A Nanobody Against a Bacterial Thioredoxin Family Protein

The starting design was a 120-residue nanobody that sat against a bacterial thioredoxin family protein mainly through its CDR3 loop. All structures and outcomes described here were predicted by computation, and none was measured in an assay.

Target sequence: MLFRKKEENNENKNTRIKVLGSGCSKCNELEKNTKEVLKDLNIDEEVAHIKDFKEIMKYGVMTTPVLLVDEKILVSGRVPNIKELKELIQENI

Starting nanobody sequence: EVQLVESGGGLVKPGGSLRLSCAASGFTVSGNSTAWFRQAPGKEREFVSAIKPNGKIEYADSVKGRFTISRDNAKNSLYLQMNSLRAEDTAVYYCAAEVKTDDDFSVFYWGQGTLVTVSS

Residues are numbered sequentially along each chain, without an antibody scheme. In CDR3, Ser106 and Phe108 paired their backbones with target strand residues Thr64 and Met62, Phe105 lay among target Lys26, Pro65, Gly77 and Arg78, and Glu98 hydrogen-bonded to target Ser22. A target helix presented Phe53, Lys54 and Met57 to the nanobody's Ala35, Phe37, Phe47 and Trp110.

The first design carried p.Ser106Gly, at the residue paired with target Thr64. Predicted binding was improved, and this became the best design so far. Glycine kept the pairing and added another hydrogen bond to Thr64, which binder Glu98 now also reached. Removing the side chain may have let the loop settle closer to the strand.

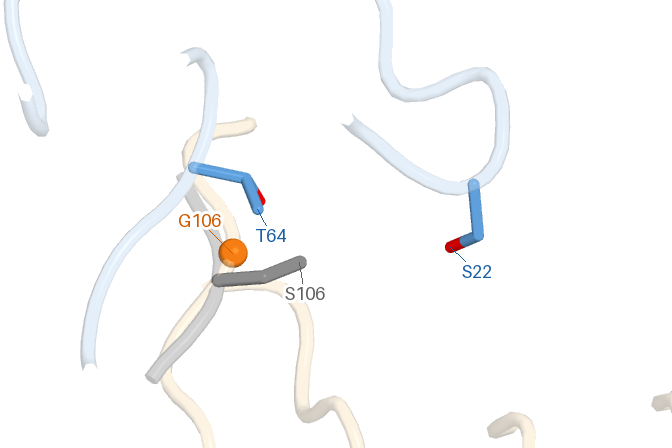
Close-up of p.Ser106Gly with target Ser22 and Thr64, showing the old side chain in gray, the new residue in orange and the target in blue. Only one of the repeated predictions is pictured each time, with dashes for its possible hydrogen bonds; only those that persist from model to model count as bonds in the text.

The second design added p.Glu98Asn and p.Asp104Glu. Glu98 had contacted target Ser22, Phe53 and Thr64, and Asp104 had bonded to target Ser25 and Lys26. The pair was computed to be highly unfavorable and was dropped. No reliable bound arrangement emerged. Asparagine may have been too short to make the glutamate's bonds, although neither replacement was tested alone.

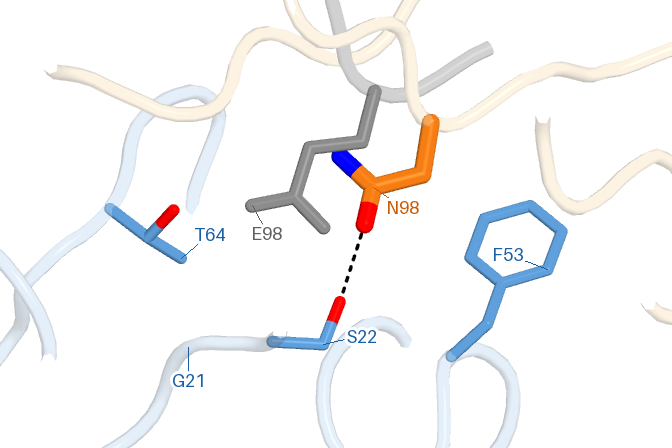
The p.Glu98Asn replacement with target Ser22, Phe53 and Thr64.

Next came p.Thr34Asp, p.Asp104Ile and p.Val107Asp. Asp104 had bonded to target Ser25 and Lys26, whereas Thr34 had only grazed target Phe53, and Val107 target Met62 and Thr63. This design was expected to be a weaker binder and was set aside. Ile104 kept the backbone bond to Lys26 and Asp107 gained a bond to Thr63, but binder Glu98 lost target Thr64 and binder Phe105 lost target Arg78. Those losses may have outweighed the gains.

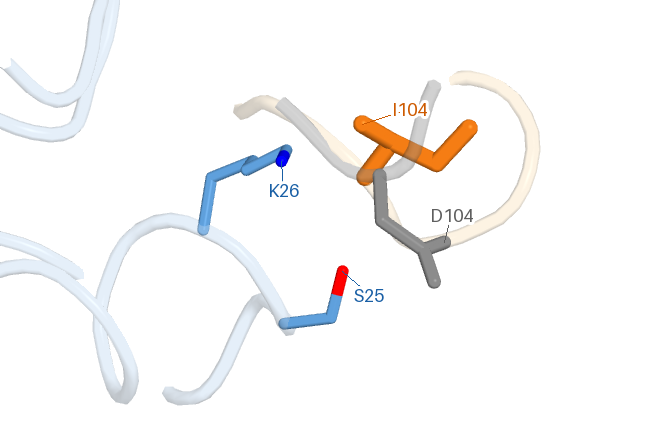
The p.Asp104Ile replacement with target Ser25 and Lys26.

The fourth design combined p.Asp104Phe, beside target Ser25 and Lys26, with p.Gly106Leu, opposite target Thr64. Predicted binding was greatly reduced, and neither was kept. The nanobody could not be placed with confidence, perhaps because bulky side chains crowded the places where the two backbones met.

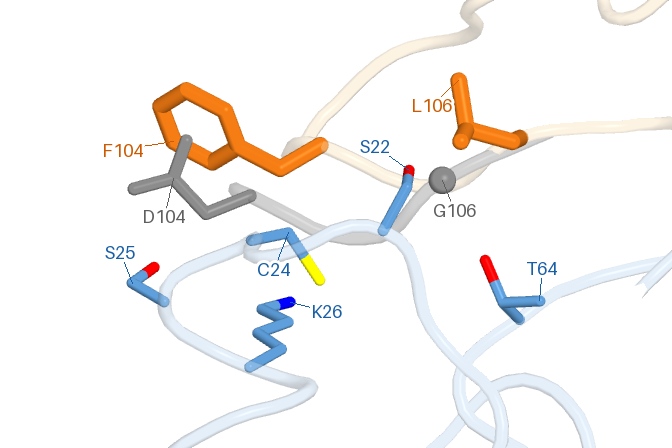
Replacements p.Gly106Leu and p.Asp104Phe with target Ser25, Lys26 and Thr64.

The fifth design changed the same two sites with p.Asp104Met and p.Gly106Leu, and added p.Phe108Met, whose original ring had touched target Phe53, Ile56, Val61, Met62 and Thr64. It was expected to be a much weaker binder and was discarded. Again there was no dependable complex. Leu106, shared with the previous design, was a plausible but unproven cause.

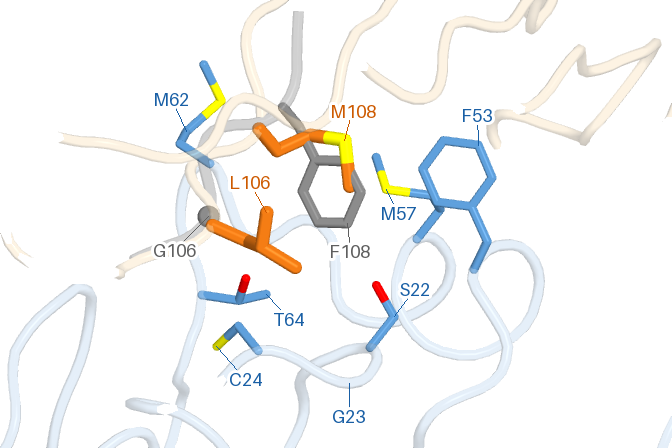
Replacements p.Phe108Met and p.Gly106Leu with target Phe53, Met62 and Thr64.

In the sixth design, p.Phe105Asn replaced the ring lying against target Lys26, Pro65, Gly77 and Arg78. The change was computed to be unfavorable, so phenylalanine stayed. Asparagine hydrogen-bonded to Lys26 and to the backbones of target Thr64 and Gly77, but these bonds apparently could not repay the lost nonpolar contact.

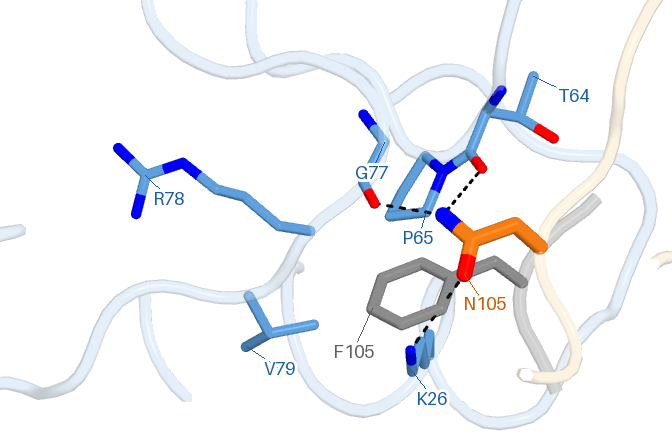
The p.Phe105Asn replacement with target Lys26, Thr64, Pro65 and Gly77.

The seventh design brought together p.Glu98Gly, p.Asp104Gly and p.Phe108His, altering the contacts with target Ser22, Ser25 and the hydrophobic patch around Met62, respectively. Predicted binding was reduced, and the set was rejected. The nanobody docked differently, with His108 bonding to target Met62 and Thr63 and both glycines making little contact. This shift obscured the effect of each replacement.

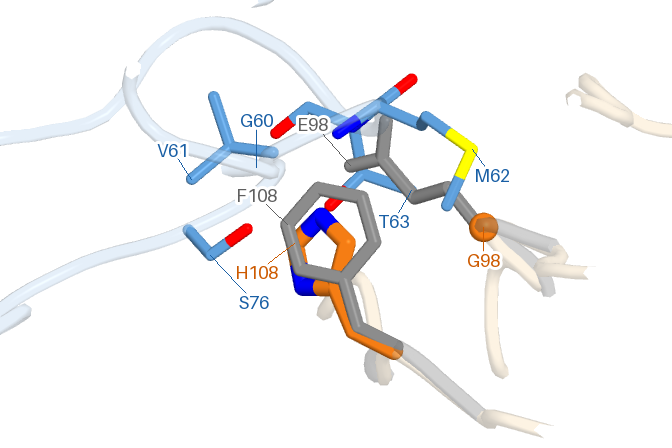
Replacements p.Phe108His and p.Glu98Gly with target Val61, Met62 and Thr63, the old binder being laid onto the new pose.

The eighth design, p.Gly106Ala, added a methyl group to the residue doubly bonded to target Thr64. A weaker binder was expected, and glycine was retained. Alanine preserved the backbone pairing but, like the original serine, lacked the extra bond, which may explain the difference.

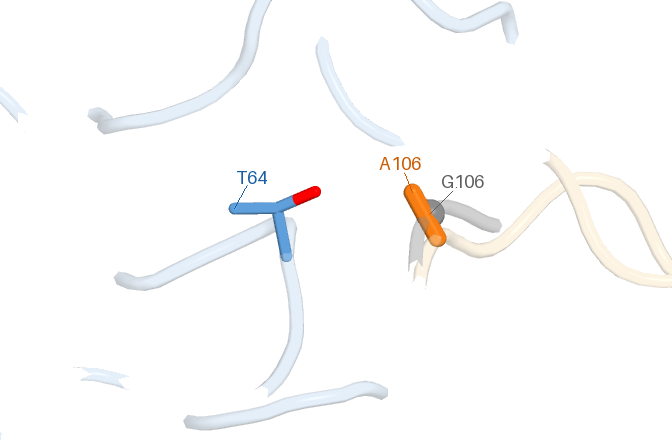
The p.Gly106Ala replacement with target Thr64.

The ninth design made p.Asp104Gly alone, removing a side chain that had hydrogen-bonded to target Ser25. This was computed to be favorable, and Gly104 joined Gly106 in the best design so far. Its backbone bonded to those of both target Ser25 and Lys26. Glycine's flexibility probably helped the loop fit the start of that helix.

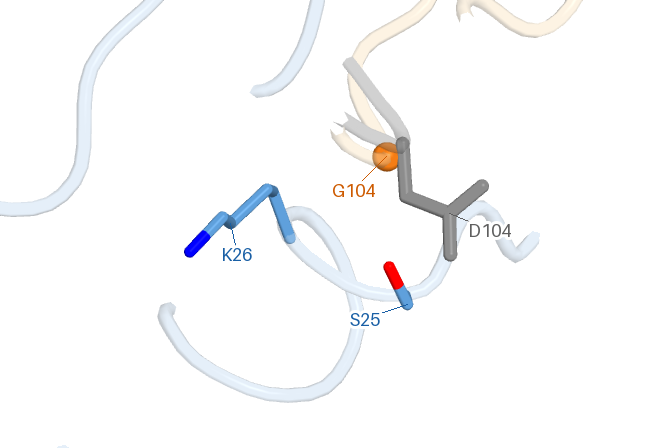
The p.Asp104Gly replacement with target Ser25 and Lys26.

On this new background, p.Phe105Ser removed the ring that touched target Lys26, Pro65, Gly77 and Arg78. Predicted binding was reduced, and the replacement was dropped. Serine only brushed the site, and a new salt bridge from binder Asp103 to Lys26 seemingly did not make up for the vacated space.

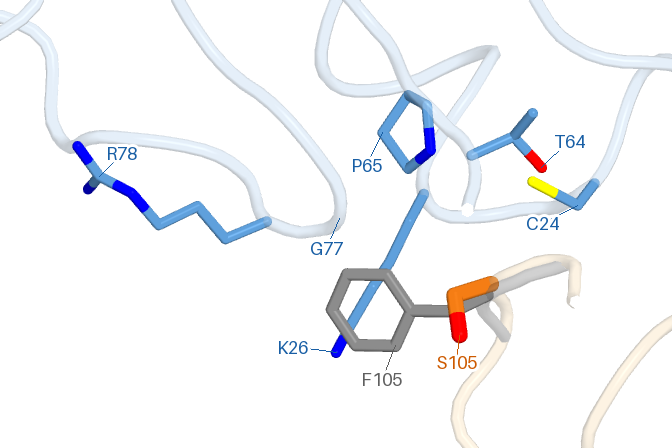
The p.Phe105Ser replacement with target Lys26, Pro65, Gly77 and Arg78.

The eleventh design carried p.Thr34Val, p.Lys52Tyr and p.Gly106Ala. Thr34 had lightly touched target Phe53, Lys52 had skimmed target Lys51 and Asp52, and Gly106 had paired with target Thr64. Predicted binding was essentially unchanged, so none was adopted. Ala106 again lost the extra bond, while Tyr52 bonded to the Phe53 backbone and binder Ser33 to target Ser22. Gains and losses may have canceled.

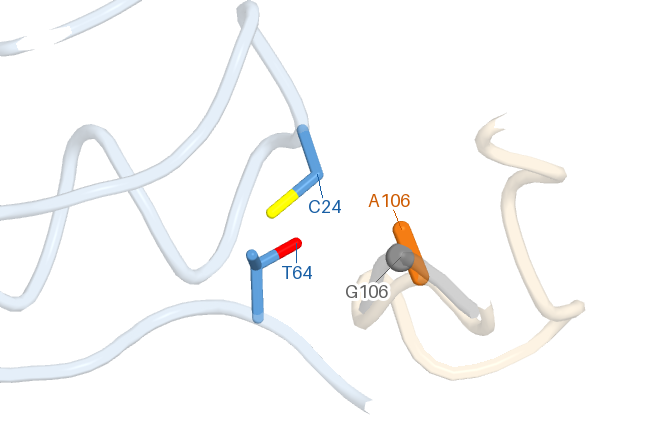
The p.Gly106Ala replacement with target Cys24 and Thr64.

With p.Phe108Trp, the twelfth design enlarged the ring resting against target Phe53, Ile56, Met57, Val61, Met62 and Thr64. It was computed to be unfavorable and was not kept. Tryptophan lost contact with Ile56, Val61 and Thr64, and binder Gly106 lost its extra bond, suggesting that the indole was too large to seat fully.

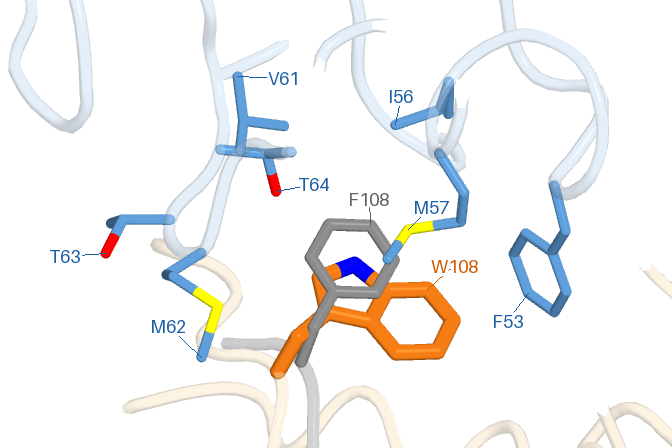
The p.Phe108Trp replacement with target Phe53, Ile56, Met57, Val61 and Met62.

The thirteenth design, p.Phe105Glu, put an acid where the ring had met target Lys26, Pro65, Gly77 and Arg78. Predicted binding was sharply reduced, and Phe105 remained. Glutamate formed a salt bridge with Lys26 but gave up the other three contacts. A carboxylate is costly to remove from water, and it probably suited this site poorly despite the nearby positive charges.

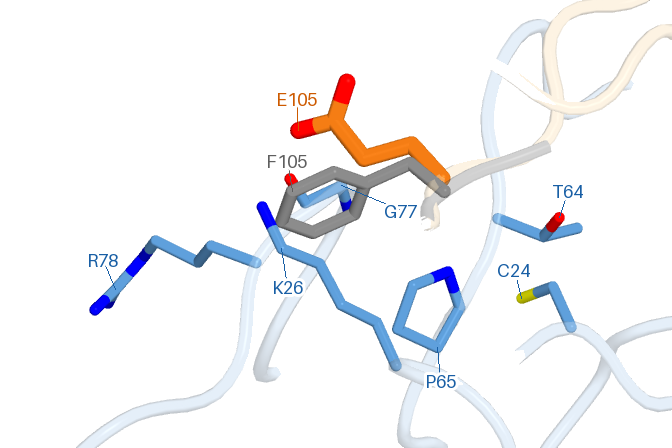
The p.Phe105Glu replacement with target Lys26, Pro65, Gly77 and Arg78.

The fourteenth design combined p.Ala97Ile, p.Gly106Asn and p.Phe108Trp. Ala97 had scarcely reached target Phe53, while the other two had paired with target Thr64 and Met62. A far weaker binder was expected, and all three were discarded. Ile97 made no stable contact, Trp108 again touched less of the patch, and although Asn106 bonded to target Ser22, binder Glu98 lost Thr64. The added bulk may have disturbed the loop's fit.

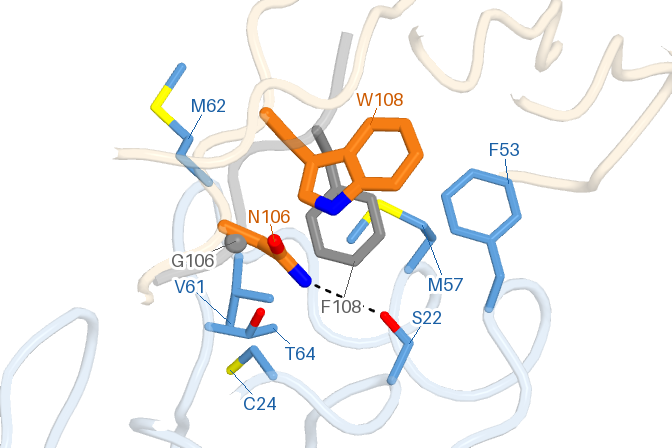
Replacements p.Phe108Trp and p.Gly106Asn with target Ser22, Phe53, Met62 and Thr64.

In the fifteenth design, p.Glu98Lys reversed the charge of a residue that had bonded to target Ser22 and Thr64 and leaned on target Phe53. The reversal was computed to be unfavorable, so glutamate stayed. Lysine still reached Phe53 and the Ser22 backbone but lost the bonds to both hydroxyl groups, probably because its amine could not accept hydrogen bonds as a carboxylate does.

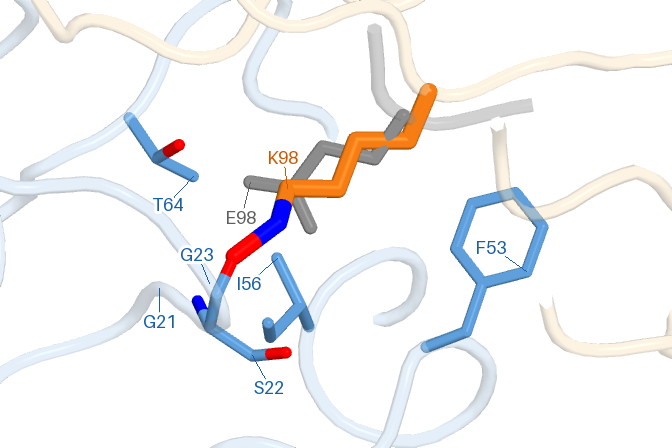
The p.Glu98Lys replacement with target Ser22, Phe53 and Thr64.

The sixteenth design paired p.Val107His with p.Phe108His. Val107 had made glancing contact with target Met62 and Thr63, and Phe108 had covered the adjoining hydrophobic patch. Predicted binding was improved, and both histidines entered the best design so far. His107 remained peripheral, while His108 lay against target Ile56, Met57 and Met62, kept its backbone pairing and bonded to the target Val61 backbone. Binder Glu58 gained a salt bridge to target Lys54 and binder Lys100 a bond to target Ser22, although binder Glu98 lost target Thr64. A compact polar ring may have suited the patch's edge, but neither histidine was tested alone.

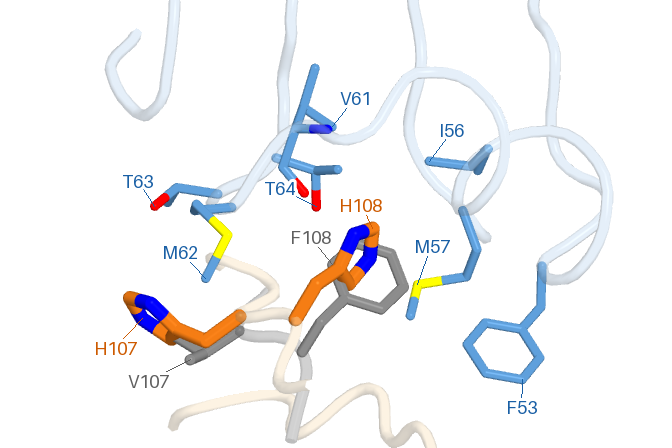
Replacements p.Phe108His and p.Val107His with target Met57, Val61, Met62 and Thr63.

The seventeenth design added p.Ser33Asn, p.Lys52Tyr and p.Gly106Ala. Ser33 had touched target Phe53, Lys52 had lacked a stable partner, and Gly106 had bonded twice to target Thr64. This design was expected to be a stronger binder, and all three were kept. Binder Asn33, Tyr52 and Ala50 all met Phe53, while Ala106 retained only the backbone pairing. Since alanine alone had been unfavorable earlier, fuller enclosure of Phe53 was the likelier source of the gain.

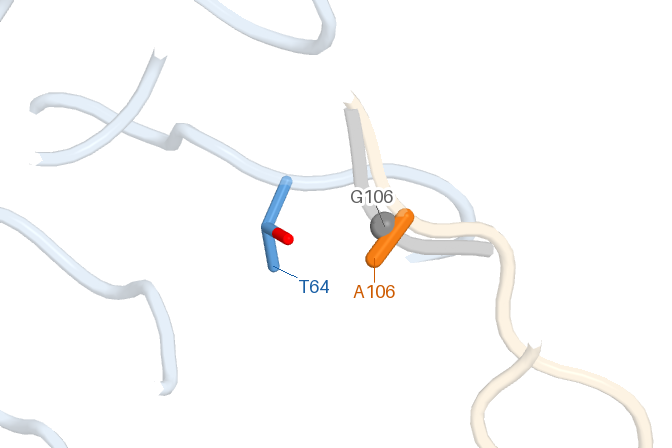
The p.Gly106Ala replacement beside target Thr64.

This last design was the best overall, with a confidently modelled interface and predicted binding greatly improved over the start. It carried p.Ser33Asn, p.Lys52Tyr, p.Asp104Gly, p.Ser106Ala, p.Val107His and p.Phe108His.

Final nanobody sequence: EVQLVESGGGLVKPGGSLRLSCAASGFTVSGNNTAWFRQAPGKEREFVSAIYPNGKIEYADSVKGRFTISRDNAKNSLYLQMNSLRAEDTAVYYCAAEVKTDDGFAHHYWGQGTLVTVSS

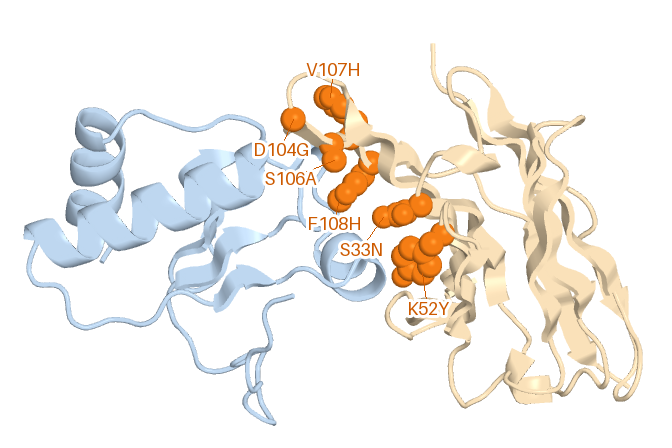
The whole final complex, with the target pale blue, the binder pale orange and side chains that differ from the start as orange spheres.

Overall, the predictions favored a CDR3 whose backbone bonded to target Lys26, Thr64 and Met62 through positions 104, 106 and 108. They favored glycine at 104, glycine at 106 or alanine alongside other changes, and a modest ring at 108, either phenylalanine or histidine accompanied by His107. Binder Phe105 and Glu98 were preferred to every alternative tried, and the best design surrounded target Phe53 with CDR1 and CDR2 residues, including the aromatic Tyr52. The predictions disfavored small polar or acidic residues at 105, lysine at 98, tryptophan at 108, and combinations placing leucine or asparagine at 106. New hydrogen bonds or salt bridges were not enough when they came at the cost of the ring at 105.